# A Helical Surface on a Trm112p-like Protein and the Antibody Loops That Cover It

The antibody Fv studied here covers one face of a bacterial Trm112p-like protein: a helix, with the loops beside it. The surface is mixed, with acidic side chains next to small and greasy ones, and both antibody chains reach it. Whether a design binds better or worse is a computer estimate throughout, drawn from predicted interfaces; nothing has been tested at the bench. Residues are numbered sequentially along each chain.

Target sequence: MVNPELLKILVCPENKTPLHPAAPEVLDALNAEVVAGTLKNRAGDTVTDLIQEGLIREDGAVLYIVRDDIPVMLIEEAVPLAKDGSDC

Starting design: VH: EVQLVESGGGLVQPGGSLRLSCVASGFTFSKSNMNWVRQAPGKGLEWLSYISAIFGNEYYADSVKGRFTISRDNAKNSMYLQMNSLRAEDTAVYYCVRFTYKKSGGIYALTSVSWGQGTLVTVSS VL: DIVMTQSPLSLPVTPGEPASISCRSSQSLLRNGLNYLDWYLQKPGQSPQLLIYLASKRASGVPDRFSGSGSGTDFTLKISRVEAEDVGVYYCMQQYHLYTFGQGTRLEIK

This is the structural model for those sequences.
Amino acid sequence: MVNPELLKILVCPENKTPLHPAAPEVLDALNAEVVAGTLKNRAGDTVTDLIQEGLIREDGAVLYIVRDDIPVMLIEEAVPLAKDGSDC
Amino acid sequence: EVQLVESGGGLVQPGGSLRLSCVASGFTFSKSNMNWVRQAPGKGLEWLSYISAIFGNEYYADSVKGRFTISRDNAKNSMYLQMNSLRAEDTAVYYCVRFTYKKSGGIYALTSVSWGQGTLVTVSS
Amino acid sequence: DIVMTQSPLSLPVTPGEPASISCRSSQSLLRNGLNYLDWYLQKPGQSPQLLIYLASKRASGVPDRFSGSGSGTDFTLKISRVEAEDVGVYYCMQQYHLYTFGQGTRLEIK
């Protein structure tokens, strides 16, 4: 899991707002789409690795994937959480 | 105990419409992806559609895309299938289905499936 | 859509004998070391039940006489010794992209 002290200072590289850990039920819902081959990141690439941890931006619009306890803080690899991507 | 109860089936003429309902209990419906699957008499299973829990994304099989619309009402623990432009080949028993994905042995996988009893739709003149 | 093809479509077996069912997909179901292929059994008058997931993993409560194998496009379900309760229609299902069932294999006691 991501170090709690790191979480206090992490912000979204896009809009500089705080992040919080994704709840288990959000991860379960996302991973159901990963295993169905339907989850896309912002670059349009299919997310193929199961999501073990994620950090959700305070507005709820995107999730950043955590791999091997290290947050992947790349805007293009973030997972959009809004249905049509227009807003939260 | 998980329960899924379909309703709304019946006899309809070709070109007609029906709306199927599924009422769920025994689990947190608002956090579950939900599916429709059908089985024509004497034939195999066909997945039709699912709607994701948190994001509301809708997915359809090619055979029904543009004619069928899936929806959900979390306040009523209900899922719906609006079927338009029905054809004889849409005659089938329609099942409400929950695929459950959970982490097992370090891997998120489909580990259980819950089915309703089904509702019969007959499309005939 | 991904097409799933089963063979045989009808499989009469003698109780106590092994059975084998083949499933082929129109494209590879392998992603990151996992094969996104499941097997279901629909017993007479019942809803389908999950037997095998990720090609080879047994679902909870499934006897160890059921085993799955294969990778990529070719998959096999084996029953080491068929019992009377194993009668029904077996379906493979891909979950690589959405869901698609095979046509079904009817297993019967002869």

In the starting model, heavy-chain Lys31 forms a salt bridge with target Glu25, while heavy-chain Tyr108 lies against Asp28, Asn31 and Leu50. Light-chain Arg31 and Asn32 hold the loop side. This is the first working design.

## The Floor of CDR-H2 and the Light-Chain Side

Trial 1 combines heavy-chain Tyr50His in CDR-H2, heavy-chain Gly106Lys in CDR-H3 and light-chain Tyr36Glu in CDR-L1. The triple mutant is a far poorer predicted binder, and the working design stands. Tyr50 had hydrogen-bonded to target Thr38, Gly106 had sat near Gln52, and light-chain Tyr36 had packed on Val35. The model finds no trustworthy placement for the replacements. Glu36 probably suits its site badly, since it swaps an aromatic ring for a charge beside a valine, but the three effects cannot be separated.

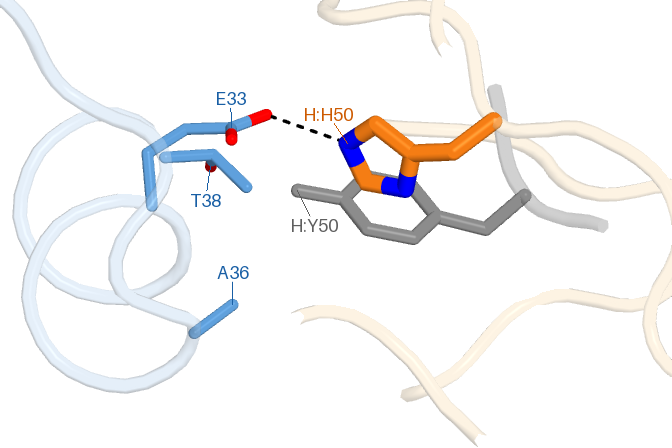
Heavy-chain Tyr50His near target Glu33, Ala36 and Thr38, with the old side chain in gray, the new one in orange and the target in blue. Here and below, any dashes link polar atoms that lie close in one sampled model; the description keeps to bonds found in a majority of the models.

Trial 2 turns to the light chain, with Arg31Tyr in CDR-L1 and Gln95Arg in CDR-L3. Again the result is a far poorer predicted binder, and neither mutation is kept. The Arg31 side chain had hydrogen-bonded to the backbone of target Val34 and Val35, while Gln95 only skimmed Val35 and Ala36. No reliable pose replaces these contacts. Tyrosine lacks arginine's positive charge, which may matter beside backbone oxygens.

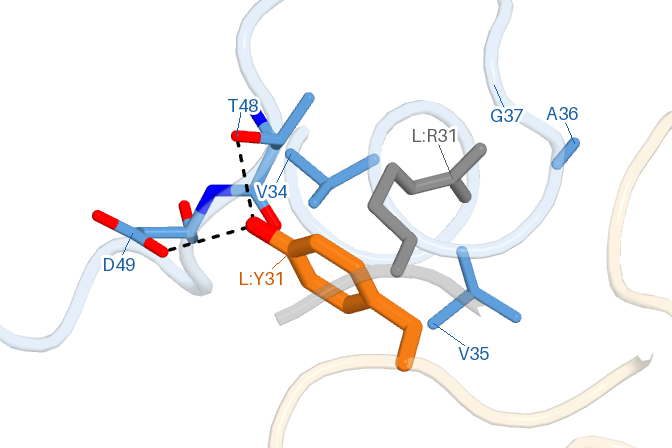
Light-chain Arg31Tyr near target Val34, Val35, Thr48 and Asp49.

## Between CDR-H2 and CDR-H3

Trial 3 pairs heavy-chain Tyr59Phe in CDR-H2 with heavy-chain Tyr108Met in CDR-H3. The pair is a better predicted binder and becomes the working design. Phe59 gives up a hydrogen bond to target Glu33 but still packs on Thr38. Met108 loses the hydrogen bond to Asp28, yet now touches Ala32 and Val35 as well as Asp28, Asn31 and Leu50. A flexible, greasy side chain plausibly suits this partly hydrophobic patch, though the gain belongs to the pair.

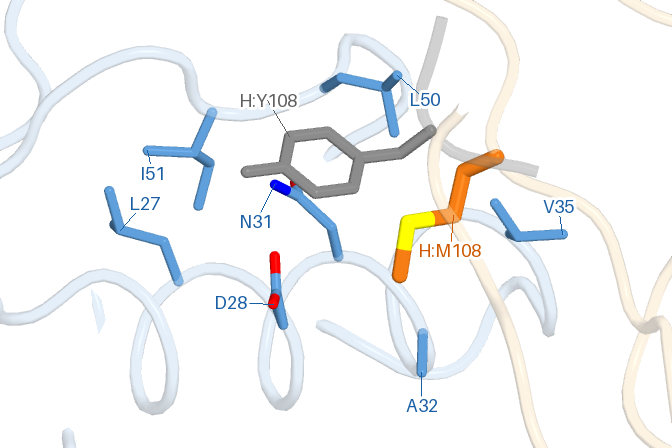
Heavy-chain Tyr108Met near target Asp28, Asn31, Ala32, Val35 and Leu50.

Trial 4 brings heavy-chain Asn33Asp in CDR-H1 and heavy-chain Ile54Leu in CDR-H2. This design is a far poorer predicted binder, so the working design is unchanged. Asn33 had only light contact with Ala29, Ala32 and Glu33 of the target; Ile54 had packed on Ala29, Leu30 and Leu81. The new pose is not dependable. Asp33 would bring a negative charge close to Glu33, a likely source of repulsion, whereas the contacts do not show why so mild a change as leucine should hurt.

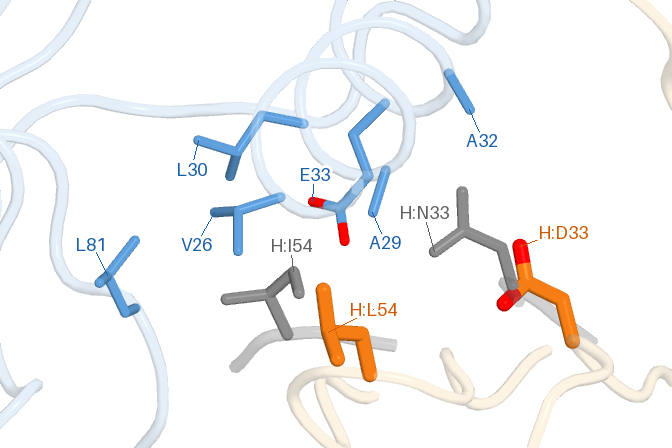
Heavy-chain Ile54Leu and Asn33Asp near target Ala29, Leu30, Ala32, Glu33 and Leu81.

In trial 5 the heavy chain takes Asn33His, Gly106Asn and Met108Tyr, the last restoring the original tyrosine. A far poorer predicted binder results, and Met108 stays. The methionine had spanned Asp28, Asn31, Ala32, Val35 and Leu50, with Gly106 just touching Leu50. With no settled pose to compare, the cause is uncertain; both His33 and Asn106 add bulk where contact was slight, which may crowd the interface.

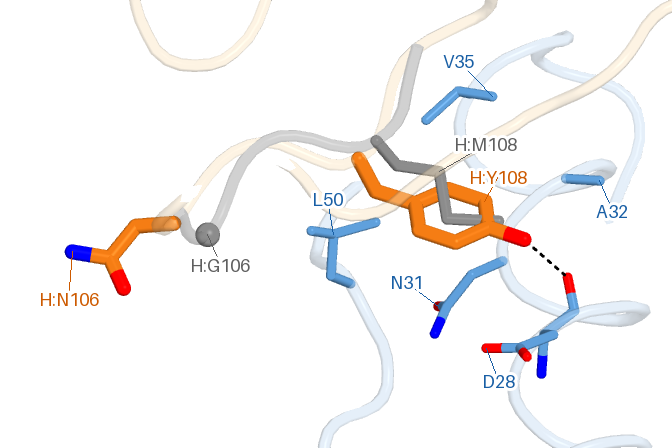
Heavy-chain Met108Tyr and Gly106Asn near target Asp28, Asn31, Val35 and Leu50.

Trial 6 places heavy-chain Tyr50Arg and Ser52Ile together in CDR-H2. They make a far poorer predicted binder and are dropped. Tyr50 had both hydrogen-bonded to and packed on target Thr38, and Ser52 had rested against Glu33. Isoleucine offers that acid no polar partner, a plausible weakness. Arg50 has an acid nearby and might have been expected to help; without a credible pose, its part remains unexplained.

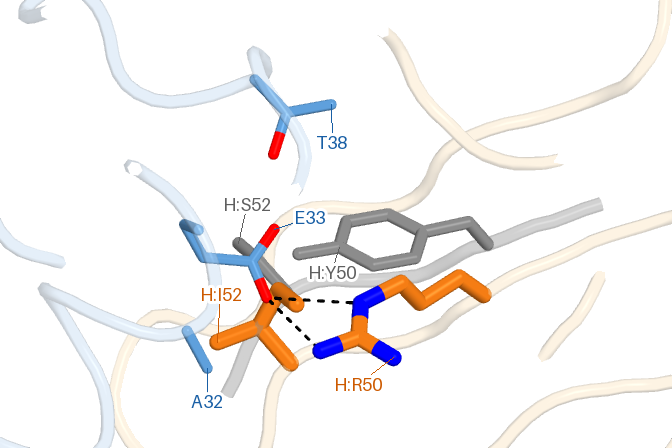
Heavy-chain Tyr50Arg and Ser52Ile near target Ala32, Glu33 and Thr38.

Trial 7 joins heavy-chain Ile54Phe and Tyr101Leu with light-chain Arg31Leu. It too is a far poorer predicted binder, leaving the working design in place. Lost from the model are Ile54's packing on target Ala29, Leu30 and Leu81, Tyr101's on Ala32 and Val35, and the hydrogen bond from the Arg31 side chain to the Val35 backbone. Leucine cannot make that last bond, one likely contributor among three.

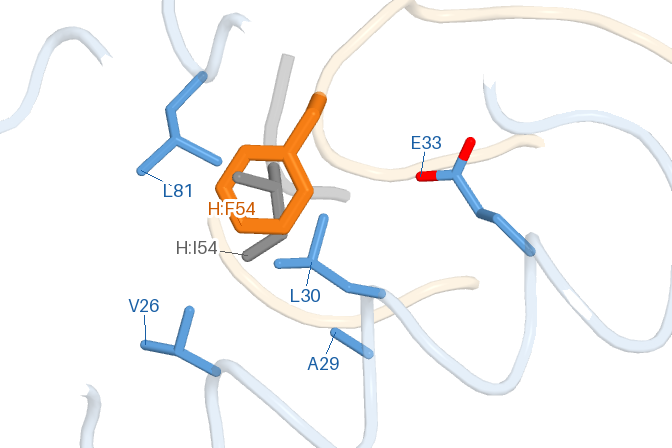
Heavy-chain Ile54Phe near target Ala29, Leu30, Glu33 and Leu81.

Trial 8 tests heavy-chain Lys31Trp in CDR-H1 with Met108Tyr in CDR-H3. The outcome is a poorer predicted binder, though the pose is now readable, and the working design is retained. Trp31 packs on target Glu25 and Val26. Tyr108 regains hydrogen bonds to Asp28 but loses Ala32 and Val35. Light-chain contacts even increase, so a contact tally would mislead here. Removing lysine's positive charge beside Glu25 may be part of the reason.

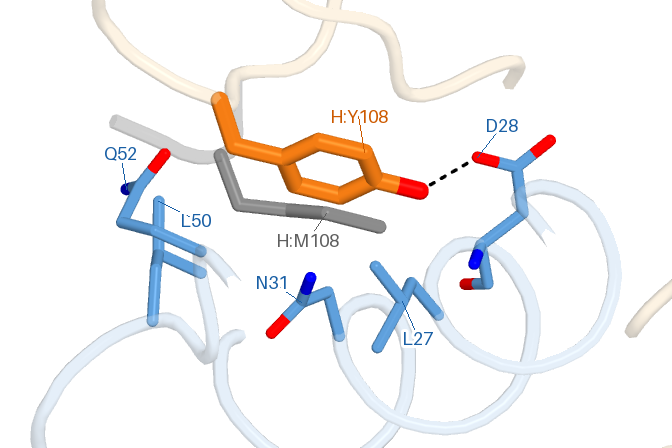
Heavy-chain Met108Tyr near target Asp28, Asn31, Leu50 and Gln52, with the old binder laid onto the new pose.

## The CDR-H2 Loop

Trial 9 introduces heavy-chain Tyr50Phe and Phe55Gly. Together they give a better predicted binder, and both enter the working design. Phe50 loses the hydrogen bond to target Thr38 but packs on Thr38 and Glu33. Gly55 surrenders the phenylalanine's packing on Pro80, Leu81, Ala82 and Lys83, while its backbone hydrogen-bonds to Glu33. Ser52 now hydrogen-bonds to Glu33 too. The hydroxyl at position 50 thus seems dispensable, although the two mutations are not tested apart.

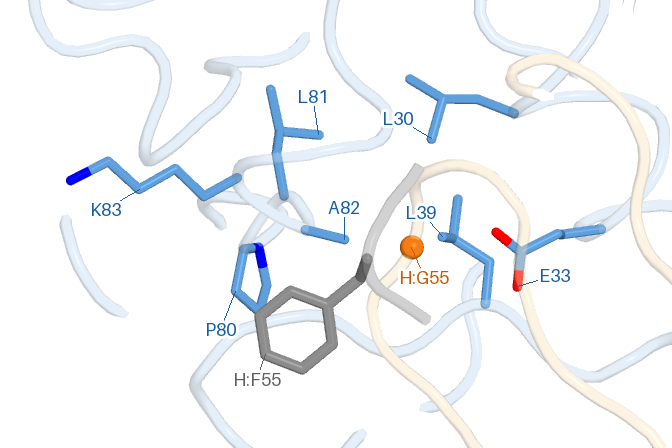
Heavy-chain Phe55Gly near target Glu33, Pro80, Leu81, Ala82 and Lys83.

Trial 10 changes heavy-chain Ile54 to leucine again and adds Asn57Arg. The pair is a poorer predicted binder and is not adopted. Arg57 does gain a salt bridge with target Glu33, but the pose shifts: Asn57's hydrogen bond to the Thr38 backbone disappears, as do those from Ser52 and Gly55 to Glu33, and Leu54 is left packing only on Ala82. One new charge pair apparently does not repay these losses.

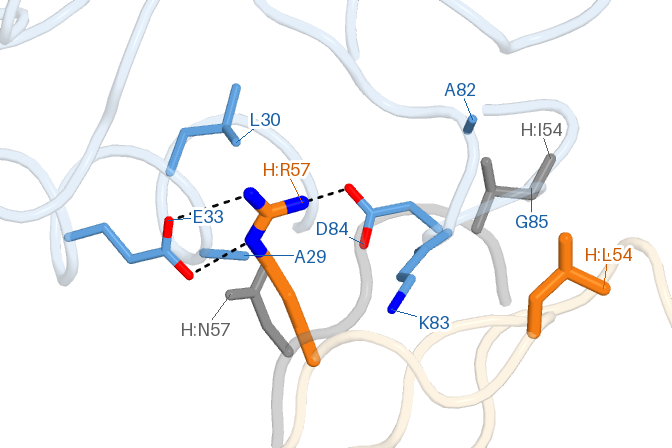
Heavy-chain Ile54Leu and Asn57Arg near target Ala29, Leu30, Glu33 and Ala82, with the old binder laid onto the new pose.

## CDR-H3 and the Light-Chain Edge

Trial 11 enlarges two side chains, with heavy-chain Tyr101Trp in CDR-H3 and light-chain Leu98Phe in CDR-L3. The outcome is a far poorer predicted binder; neither change survives. Tyr101 had packed on target Ala32 and Val35. Leu98 had paired backbone to backbone with Ala36 and packed on Thr38. Extra bulk at either close contact could disturb the fit, but no firm pose shows which matters.

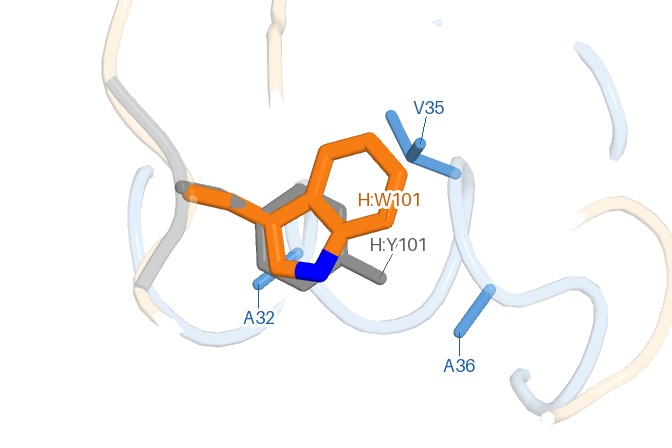
Heavy-chain Tyr101Trp near target Ala32, Val35 and Ala36, with the variant laid onto the earlier design's pose.

Trial 12 stays on the light chain with Arg31Thr and Leu98Tyr. This is another far poorer predicted binder, and the working design carries on. The same Leu98 contacts are at stake, along with the Arg31 side chain's hydrogen bond to the Val35 backbone. Threonine is shorter and uncharged, so it probably cannot stand in for arginine.

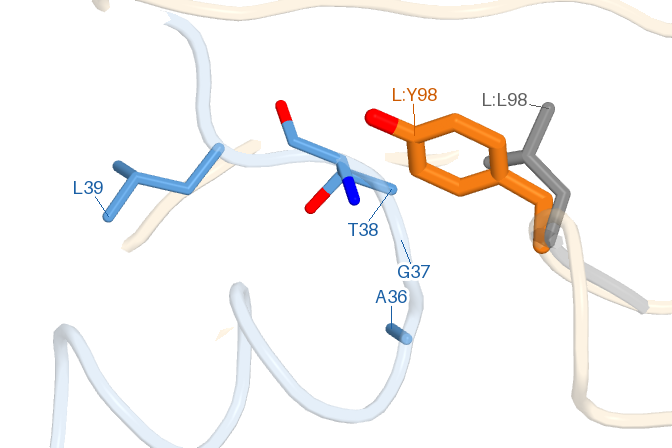
Light-chain Leu98Tyr near target Ala36, Gly37 and Thr38, with the variant laid onto the earlier design's pose.

Trial 13 makes three heavy-chain mutations: Gly55Phe and Phe59Tyr, which restore the original residues, and Tyr101Phe, which is new. The trio is a better predicted binder and becomes the working design. In a shifted pose, Phe101 packs on target Asn31, Ala32, Val35 and Leu50, and its backbone hydrogen-bonds to Asp28. Tyr59 hydrogen-bonds to Glu33 and Thr38; Phe55 packs on Glu33, Leu81 and Lys83. The Asn33 side chain also reaches the Asp28 backbone. Phe101 probably benefits from a less polar ring against a greasy patch, but the trio shares the gain.

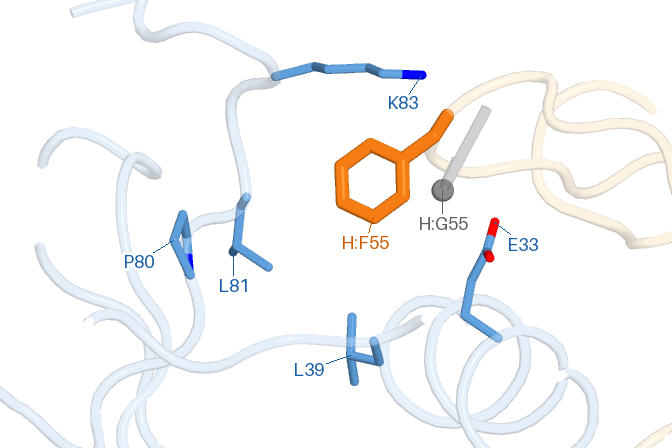
Heavy-chain Gly55Phe near target Glu33, Leu81 and Lys83, with the old binder laid onto the new pose.

## The Outer Loops and the Asp28 Corner

Trial 14 sets heavy-chain Asn33His beside Glu58Lys. The result is a poorer predicted binder, and both are discarded. His33 still packs on target Ala32 but loses the hydrogen bond to the Asp28 backbone, and Ser52 loses its bond to Glu33. Residue 58 has no lasting contact before or after, so the contacts say little about its role. Histidine's different size and shape may explain the lost bond.

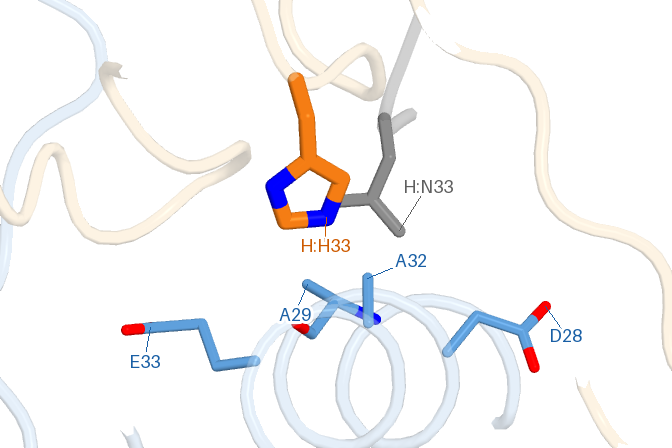
Heavy-chain Asn33His near target Asp28, Ala29, Ala32 and Glu33.

Trial 15 couples heavy-chain Lys103Arg with light-chain Tyr36Leu. They yield a far poorer predicted binder, and the working design holds. Arg103 trades packing on target Gln52 for a salt bridge with Asp28, while Leu36 loses the tyrosine's contact with Leu50. Elsewhere, Lys31 leaves Glu25 and Asn33 leaves the Asp28 backbone. Losing the broad ring at light-chain position 36 may loosen that side.

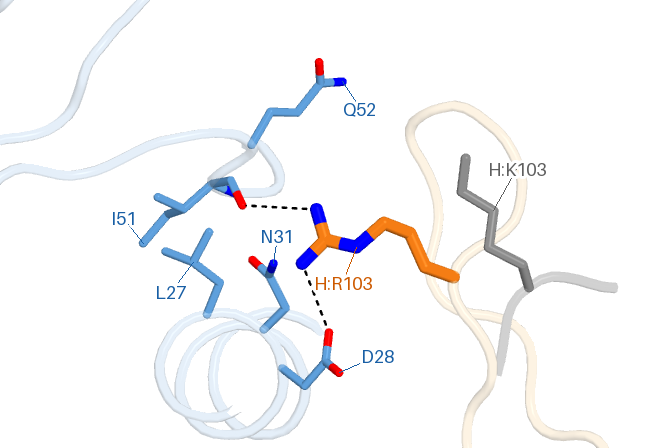
Heavy-chain Lys103Arg near target Asp28, Asn31 and Gln52, with the old binder laid onto the new pose.

Trial 16 combines heavy-chain Phe55Lys and Thr100His. It is a far poorer predicted binder, so neither is carried forward. Lys55 packs on target Pro80 and Leu81 but no longer on Glu33 or Lys83; like charges on Lys55 and Lys83 may disfavor the old arrangement. His100 makes no lasting contact, and Asn33 and Phe50 both lose Ala32.

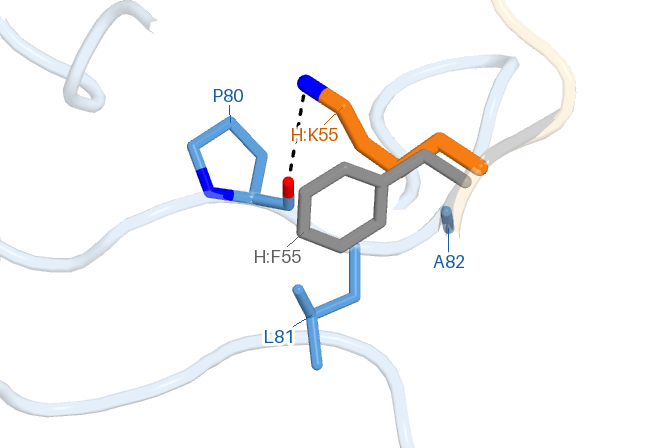
Heavy-chain Phe55Lys near target Pro80, Leu81 and Ala82, with the old binder laid onto the new pose.

The design from trial 13 is therefore the overall best, and a far better predicted binder than the start. It differs from the start at three heavy-chain positions: Tyr50Phe, Tyr101Phe and Tyr108Met.

Final design: VH: EVQLVESGGGLVQPGGSLRLSCVASGFTFSKSNMNWVRQAPGKGLEWLSFISAIFGNEYYADSVKGRFTISRDNAKNSMYLQMNSLRAEDTAVYYCVRFTFKKSGGIMALTSVSWGQGTLVTVSS VL: DIVMTQSPLSLPVTPGEPASISCRSSQSLLRNGLNYLDWYLQKPGQSPQLLIYLASKRASGVPDRFSGSGSGTDFTLKISRVEAEDVGVYYCMQQYHLYTFGQGTRLEIK

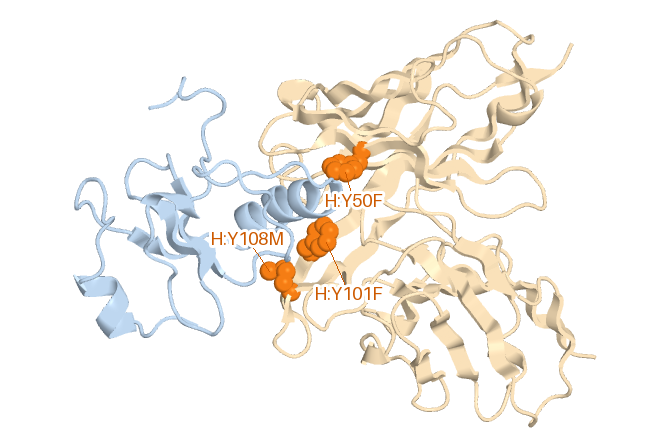
The whole final complex, with the target in pale blue, the binder in pale orange and the side chains that differ from the start as orange spheres.

## What This Surface Wants

The predictions favor a greasy heavy-chain center: Phe50 and Phe101 against target Ala32 and its neighbors, and Met108 near Leu50. Histidine or arginine at 50, and leucine or tryptophan at 101, appear only in poorer designs. Around this center, polar groups should answer Glu33 and Asp28, as Ser52, Asn57, Tyr59 and Asn33 do. Ile54 is best left alone, since leucine and phenylalanine both accompany losses. Position 55 depends on its company: phenylalanine and glycine each occur in improved designs, lysine only in a poorer one.

On the light chain, the predictions favor keeping Arg31, Tyr36 and Leu98, because every design that replaces one fares far worse. Most mutations were tested in combination, so these are preferences rather than proofs. The safest reading is to avoid stray charge in the greasy center, added bulk at close contacts, and any new salt bridge that costs several established contacts.